Engineer: The target is an Rv2525c-like glycoside hydrolase-like domain-containing protein from Actinomycetes, with this sequence: MSLDRRSFLRRTGIGAAAAGAVAAGLAPSANAQSSVPGLPELSGLLPGGGPITNAGSSPQLGTIIDYSAGVPSAGAVRGAGHMGAIRYCSNRRPGAEWMLGKPLARPEADDFRANGLTVTSCYQYGKDATADWRGGEGAANHHAPIGIGIHYGAGGPAGSAMYVAIDDNPSRWEFDNQIAPYLRRWDQLLRGAGLVLGVYCNAPTIDWCRGQNLGTYYWQHGWGSNGIIHPLATMYQIPGHYPNIGGISSDVNRVYSVNYGQWGTSGGFSLPPLPQLPELPDLGSVQG

The starting design is a 63-residue minibinder: MDKIEEIIKKYEDYEEFFEEKYSIVGLLLFLVRQYFQENGLNDEKEMKKAFLEVLEEVKKREK

In silico complex, binder last:
């Protein structure tokens, strides 16, 4: 729902928080507290190549979109001024057959690549009562192979990120007992597949993830974030802004790091070389 | 159970979740890598051989 659908209820809840966040966002204090004077923006200088983000979201390095209802042409995305898209490496859940943009497909990724646009991988199958993270470690055992398979099948390389969605405002109990086990197992499976864990979540959940060393990249949503853009947010999903791009209603995300786990273009930073996948034989008849 | 059969058994648990043939290839690459990692194996030539054998077996069983 929230990664791939803008529900009125979440927008309404974010709307009340966004009204407070707009007031706080117009006040320099929220952004100024995150932009410590004298600290430079240090792109790619941290050990291990992790993201570097200035609190308060400035300077942003550009925007990327995310969508689920269909697939806009890369030309339309570029023409709208965006650097690329965050794309679902997850299937449509039952009852959501309208999400024609799930999952990411190889031709879509090829179109983006041919047009100099980045692709960033994410995963969300369920929502609300069926949210993937509610099943803890066992849910990650089920979902991660699917997400990894779709990522590589779309032409995604080793070394890039998979952003795992926490499309909720969880309690501390839900985090400790369901989300942390879920993300820890995703991290293990992603590392085994040569990929890096990112997390889509609210600002408080970023703090909780850091407390347990979970995630390298953070894609923050605004609702449930108390008007704060977390200093470690790699990307921020702009609430209340849903342009139609190539016929598809889209979310727009600010990008704060040159490395956000993206793939698909030489226009961003490349991750270090990783072991190559074996050269594949003729694949035209795999699905006979 | 040999490595190919173990990998195929895991593949069969997931095959229904993939719409594209390239995603099935991506799944098989992941499962081969996972098997080698879990068994302390890091021979790239053997990994490629195992992947090709698994892929051929999947093609055979899909017919």
């Amino acid at each position: 729902m929230s990664l791939d659908r803008r529900s009125f209820l979440r927008r309404t809840g974010i709307g009340a928080a966004a009204a407070g966040a707009v007031a706080a966002g117009l006040a320099p204090s929220a952004n100024a507290q995150s932009s410590v004077p004298g600290l430079p923006e240090l792109s790619g200088l941290l050990p291990g190549g992790g993201p570097i983000t200035n609190a308060g979201s400035s300077p942003q390095l550009g925007t990327i979109i995310d969508y689920s209802a269909g697939v806009p042409s890369a030309g339309a995305v570029r023409g709208a001024g965006h650097m690329g898209a965050i794309r679902y490496c997850s299937n449509r859940r039952p009852g959501a057959e309208w999400m024609l943009g799930k999952p990411l497909a190889r031709p879509e990724a090829d179109d983006f690549r041919a047009n100099g646009l980045t692709v960033t991988s994410c995963y969300q199958y369920g929502k609300d009562a069926t949210a993937d993270w509610r099943g803890g470690e066992g849910a990650a055992n089920h979902h991660a192979p699917i997400g990894i398979g779709i990522h590589y099948g779309a032409g995604g390389p080793a070394g890039s990120a998979m952003y795992v969605a926490i499309d909720d405002n969880p309690s501390r109990w839900e985090f400790d007992n369901q989300i942390a086990p879920y993300l820890r197992r995703w991290d293990q499976l992603l590392r085994g597949a040569g990929l890096v864990l990112g997390v889509y979540c609210n600002a408080p959940t970023i703090d909780w993830c850091r407390g347990q060393n979970l995630g390298t990249y953070y894609w923050q949503h605004g609702w449930g974030s108390n008007g704060i853009i977390h200093p470690l947010a790699t990307m921020y999903q702009i609430p209340g802004h849903y342009p139609n791009i190539g016929g598809i209603s889209s979310d727009v995300n600010r990008v704060y790091s040159v490395n956000y786990g993206q793939w698909g273009t030489s226009g961003g930073f490349s991750l270090p070389p990783l072991p190559q996948l074996p050269e594949l034989p003729d694949l035209g008849s795999v699905q006979g | 159970m040999d490595k190919i059969e173990e990998i195929i058994k895991k593949y069969e648990d997931y095959e229904e979740f993939f719409e594209e043939k390239y995603s099935i290839v991506g799944l098989l690459l992941f499962l081969v890598r996972q098997y080698f990692q879990e068994n302390g194996l890091n021979d790239e030539k053997e990994m490629k051989k195992a992947f090709l054998e698994v892929l051929e077996e999947v093609k055979k069983r899909e017919k």

How does it sit on the target?

Analyst: The prediction cannot place it with any confidence, so there is no interface to describe yet. All the structures and effects here come from computation, and none from experiment.

Engineer: Take F17Y+Y22D, in the binder's first and second helices. What happens?

Analyst: Predicted affinity increases, and this becomes the working design. The binder now has a defined position. Its Y17 rests against the target's H142 and I146 and makes a backbone hydrogen bond with N91, in a target loop. Its D22 lies against the target's G153. Tyrosine keeps an aromatic ring while adding a polar tip, and aspartate may fit more easily than a bulky ring beside a helical glycine. The swaps come together, so neither can take the credit alone.

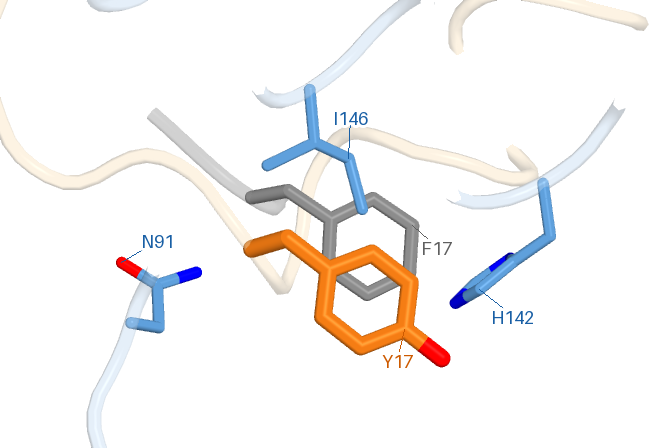
F17Y is shown with target residues N91, H142 and I146, the old side chain in gray, the new one in orange and the target's residues in blue. Only one of the repeated predictions is pictured each time, with dashes for its possible hydrogen bonds; the discussion ignores those that don't recur across predictions.

Engineer: What about F18Y+R33K, in the loop after the first helix and in the second helix?

Analyst: That is a large predicted loss, so we keep the working design. There, the binder's F18 lies on the target's I146 and G149, while its R33 only grazes G192, A193 and G194. The variant has no reliable placement. A hydroxyl may be unwelcome on the nonpolar patch under F18, or lysine may be a poor substitute for arginine's broad, flat end.

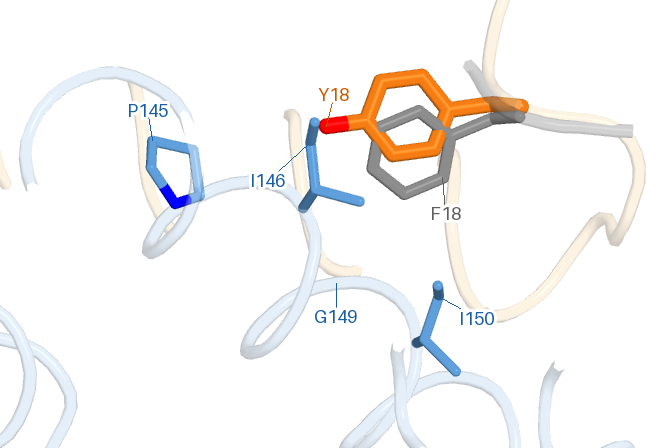
F18Y is overlaid on the earlier design's pose, near target residues P145, I146, G149 and I150.

Engineer: And F30I+K48E, in the second and third helices?

Analyst: The pair is computed to be strongly unfavorable and is dropped. The binder's F30 covers the target's P145, I148 and A193, whereas its K48 has no consistent partner. After the swaps, the binder's position is uncertain. Isoleucine is hydrophobic too, but shorter and branched, so it may fail to span that patch. The charge reversal could also contribute.

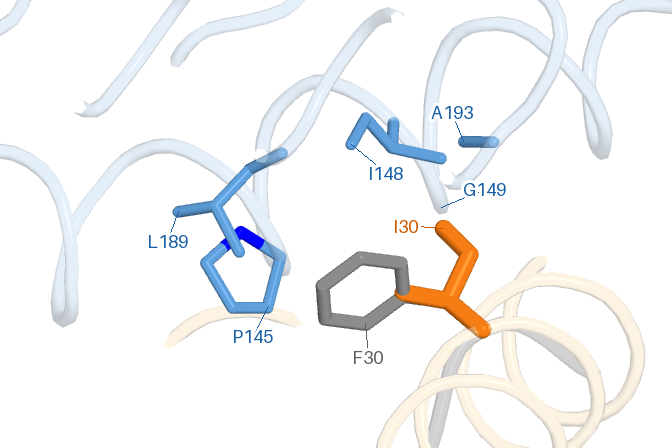
F30I is superimposed on the earlier pose, with target residues P145, I148, G149, L189 and A193.

Engineer: How does E20A+E38W fare, in the loop and toward the end of the second helix?

Analyst: Predicted affinity decreases sharply, and the working design stays. The binder's E20 only brushes the target's A105, and its E38 makes no lasting contact, yet the variant cannot be placed confidently. The contacts do not explain this result.

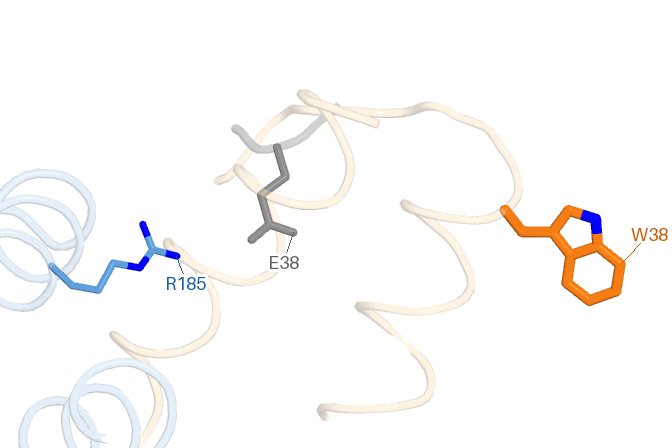
E38W is laid onto the earlier pose, beside the target's R185.

Engineer: Next is L29K+R33F, both in the second helix.

Analyst: This is computed to be unfavorable, so neither swap is kept. The binder's L29 touches the target's L274, and its R33 skims the stretch from G192 to G194. The variant has no dependable pose. Lysine puts a charge where there was a hydrophobic contact, and phenylalanine gives up arginine's charge and hydrogen-bond donors. Either could be costly.

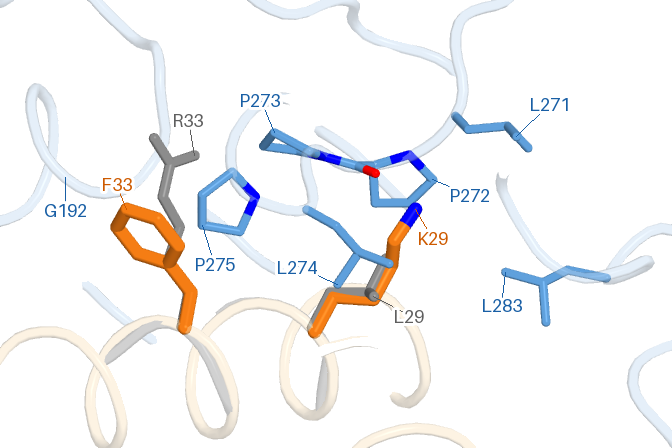
L29K+R33F is overlaid on the earlier pose, with target residues including G192, L271 and L274.

Engineer: What does F18K+E20S do in the loop?

Analyst: It brings a large predicted loss and is discarded. The binder's F18 contact with the target's I146 and G149 and its faint E20 contact with A105 give way to an unresolved placement. Both variants that make position 18 more polar do badly, which suggests a need for a nonpolar side chain. Each carries another swap, though, and both replacements of E20 also occur in losing variants.

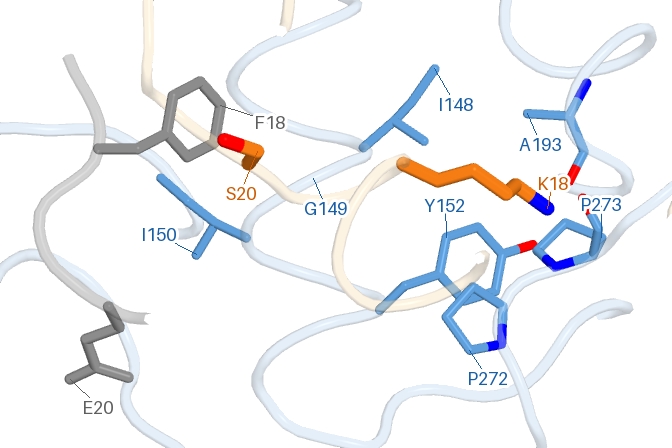
F18K+E20S is superimposed on the earlier pose, with target residues including I148, G149, I150 and Y152.

Engineer: And Y14W+Q34I, in the first and second helices?

Analyst: Predicted affinity decreases steeply, leaving the working design unchanged. The binder's Y14 hydrogen-bonds to the backbone of the target's N141 and leans on H142 and P145. Its Q34 just reaches the target's R185 and L189. The variant finds no convincing position. Tryptophan is larger and lacks tyrosine's hydroxyl, so it may be unable to keep that bond, although the isoleucine could share the blame.

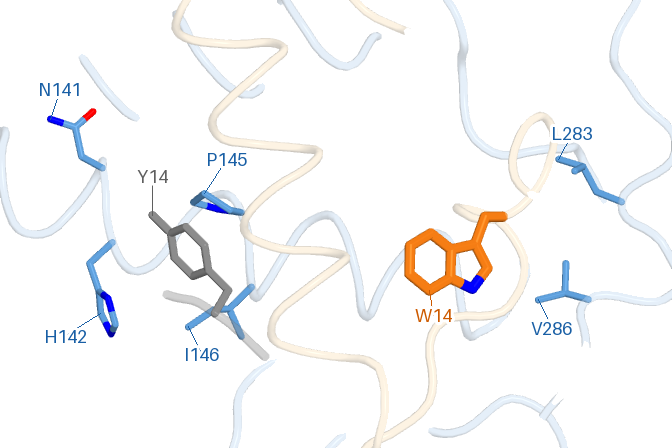
Y14W is laid onto the earlier pose, with target residues including N141, H142, P145 and I146.

Engineer: How about Q34L+Q37S, about a turn apart in the second helix?

Analyst: That gives a large predicted gain and becomes the working design. Where the binder's Q34 only brushed the target's R185 and L189, L34 now sits against L189, a natural hydrophobic pairing. S37 keeps the contact that Q37 had with the target's G192, using a smaller side chain. The pose also shifts, bringing the binder's L55 onto the target's A18 and its E62 onto L9. Closer packing may account for the gain, but the swaps are not separated. Since isoleucine at 34 was part of a losing variant, I would not assume that any hydrophobic residue will do.

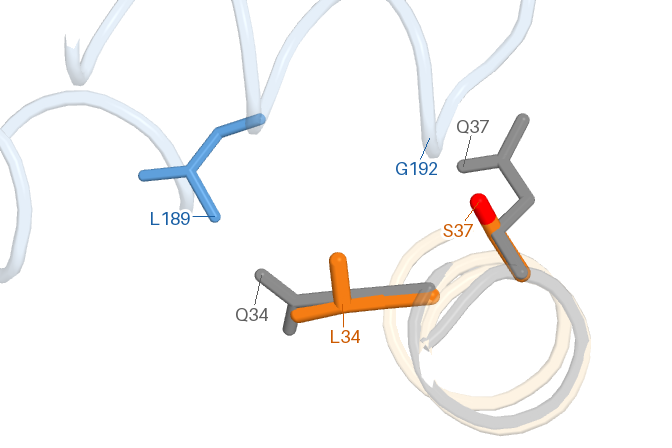
Q34L+Q37S is shown with target residues L189 and G192, the old binder laid onto the new pose.

Engineer: What comes of E12K+D22Y, which changes the first helix and restores the original tyrosine in the second?

Analyst: The combination is computed to be highly unfavorable and is not carried forward. Binder position 12 has no stable contact with either side chain. Y22 still touches the target's G153, as D22 did, and also reaches L274. But the pose moves, and the binder's L55 and E62 lose their hold on the target's A18 and L9. The ring may displace the binder, so that a local contact is gained at the expense of distant ones. That fits the earlier gain with aspartate, though E12K could also matter.

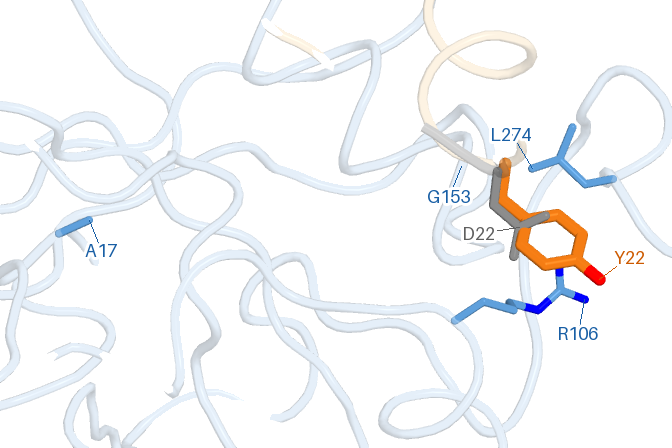
D22Y is shown with target residues A17, R106, G153 and L274.

Engineer: Then G26A+E62Q, in the second helix and near the binder's C-terminus?

Analyst: A large predicted loss results, so the working design stands. The binder's G26 lightly touches the target's G149, Y152 and G153, and A26 presses more fully on G149 and Y152. However, the pose shifts. The binder's S23 leaves the target's I150, S37 leaves G192, and R33 trades A193 for L277. Meanwhile, Q62 keeps none of E62's contacts with the target's R5, F8 and L9. The added methyl may act as a wedge between closely approaching helices, and losing a negative charge near R5 may hurt as well.

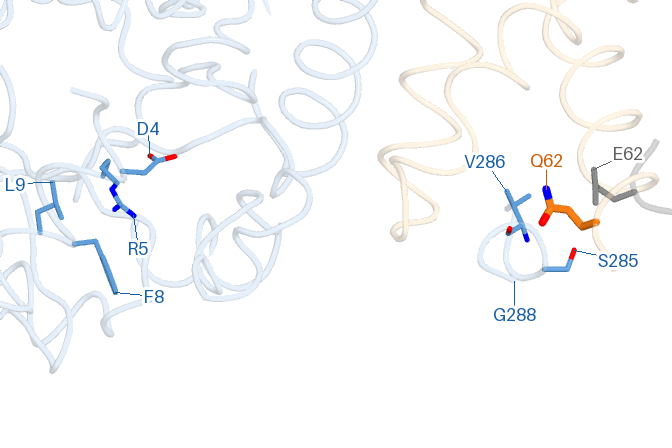
E62Q is shown with target residues including D4, R5, F8 and L9.

Engineer: What about Y14N+E16N, both in the first helix?

Analyst: Predicted affinity decreases greatly, and both swaps are set aside. Beforehand, the binder's Y14 has its hydrogen bond to the target's N141 and its ring against H142 and P145, while E16 grazes D4. Afterward, the binder cannot be located reliably. Asparagine can form hydrogen bonds but lacks the reach and the ring, and it is a poor helix former. Together with the tryptophan variant, this suggests that position 14 depends on tyrosine's particular shape, though neither variant isolates it.

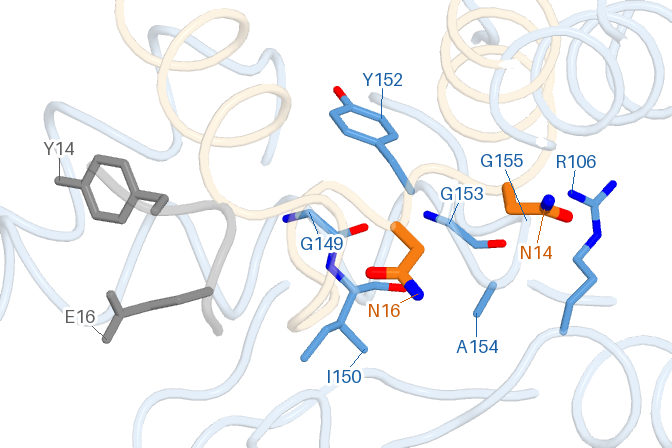
Y14N+E16N is overlaid on the earlier pose, with target residues including R106, I150, Y152 and G153.

Engineer: And E15D by itself, in the same helix?

Analyst: That single swap is computed to be strongly unfavorable, so E15 stays. The binder's glutamate makes only glancing contact with the target's R5, yet with aspartate the pose becomes uncertain. The charge is unchanged, so the shorter reach or aspartate's weaker helix preference may be responsible. So faint a contact hardly explains the size of the effect.

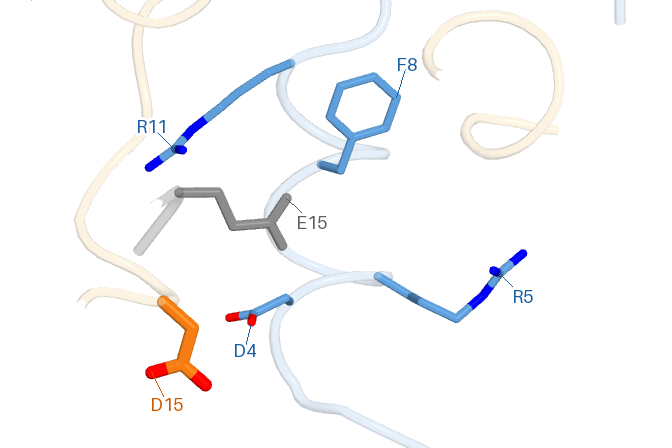
E15D is superimposed on the earlier pose, with target residues D4, R5, F8 and R11.

Engineer: How does I24K do, early in the second helix?

Analyst: It yields a predicted gain and joins the working design. Neither isoleucine nor lysine holds a contact with the target, and the binder adopts a different pose. Lysine may suit an exposed helical position better, but direct contacts offer no explanation.

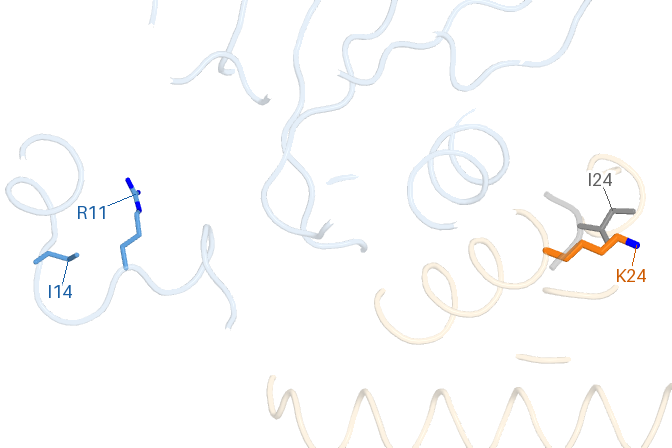
I24K is shown with target residues R11 and I14.

Engineer: What happens with D13K+L29I, in the first and second helices?

Analyst: This is computed to be favorable, and both swaps are kept. Binder position 13 stays clear of the target before and after. L29 lay against the target's Y152 and L271. In another change of pose, I29 keeps Y152 and meets the target's G25 and L26. Position 29 stays hydrophobic, unlike in the lysine variant, and the branched shape may suit this junction of target helices. An indirect effect of K13 is also possible.

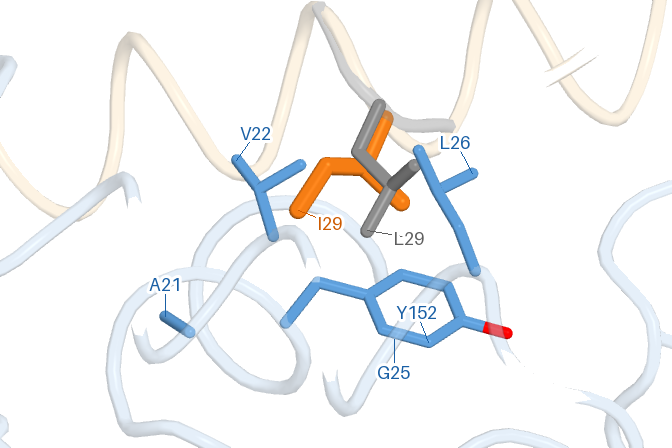
L29I is shown with target residues A21, V22, G25, L26 and Y152, the old binder laid onto the new pose.

Engineer: Which design is best overall?

Analyst: That last variant, which carries D13K+F17Y+Y22D+I24K+L29I+Q34L+Q37S. It represents a large predicted gain over the start, and its interface is modelled with confidence. Its sequence is: MDKIEEIIKKYEKYEEYFEEKDSKVGLLIFLVRLYFSENGLNDEKEMKKAFLEVLEEVKKREK

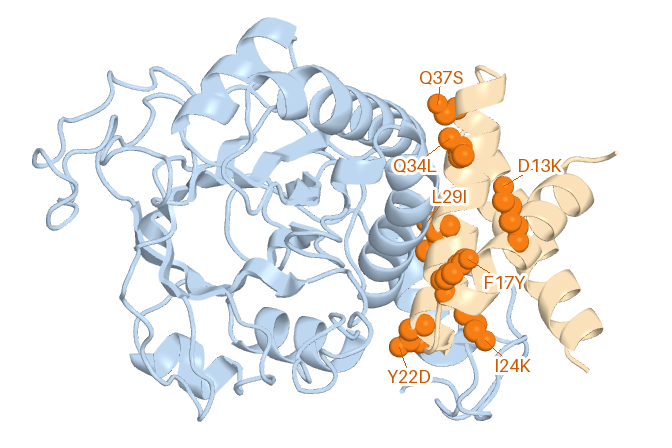
The whole final complex is shown with the target in pale blue, the binder in pale orange and the side chains that differ from the start as orange spheres.

Engineer: So what does this target want from a binder?

Analyst: The predictions favor aromatic side chains along the target helix from N141 to G153. The binder's Y14 hydrogen-bonds to the N141 backbone, Y17 covers H142 and I146, F18 covers I146, G149 and I150, and F30 spans P145, I148 and A193. They also favor compact residues nearby, with the binder's D22 at G153, S23 at I150 and glycine at binder position 26. Further along the binder, L34 meets the target's L189 and S37 meets G192.

The target's N-terminal region supplies another, largely hydrophobic surface. The binder's V25 and L55 meet the target's I14, while I29, M47, K48 and F51 gather around its L26. The binder's R33 links the two surfaces, hydrogen-bonding to the backbone of the target's G25 and A27 while lying against Y152 and A193.

The predictions argue against replacing binder residues Y14, F30 or R33, adding polarity at 18, placing a charge at 29, or adding bulk at 22 or 26. Those cautions come from paired swaps, so they remain inferences. Shortening E15 to aspartate is disfavored on its own, so even a lightly engaged position calls for care.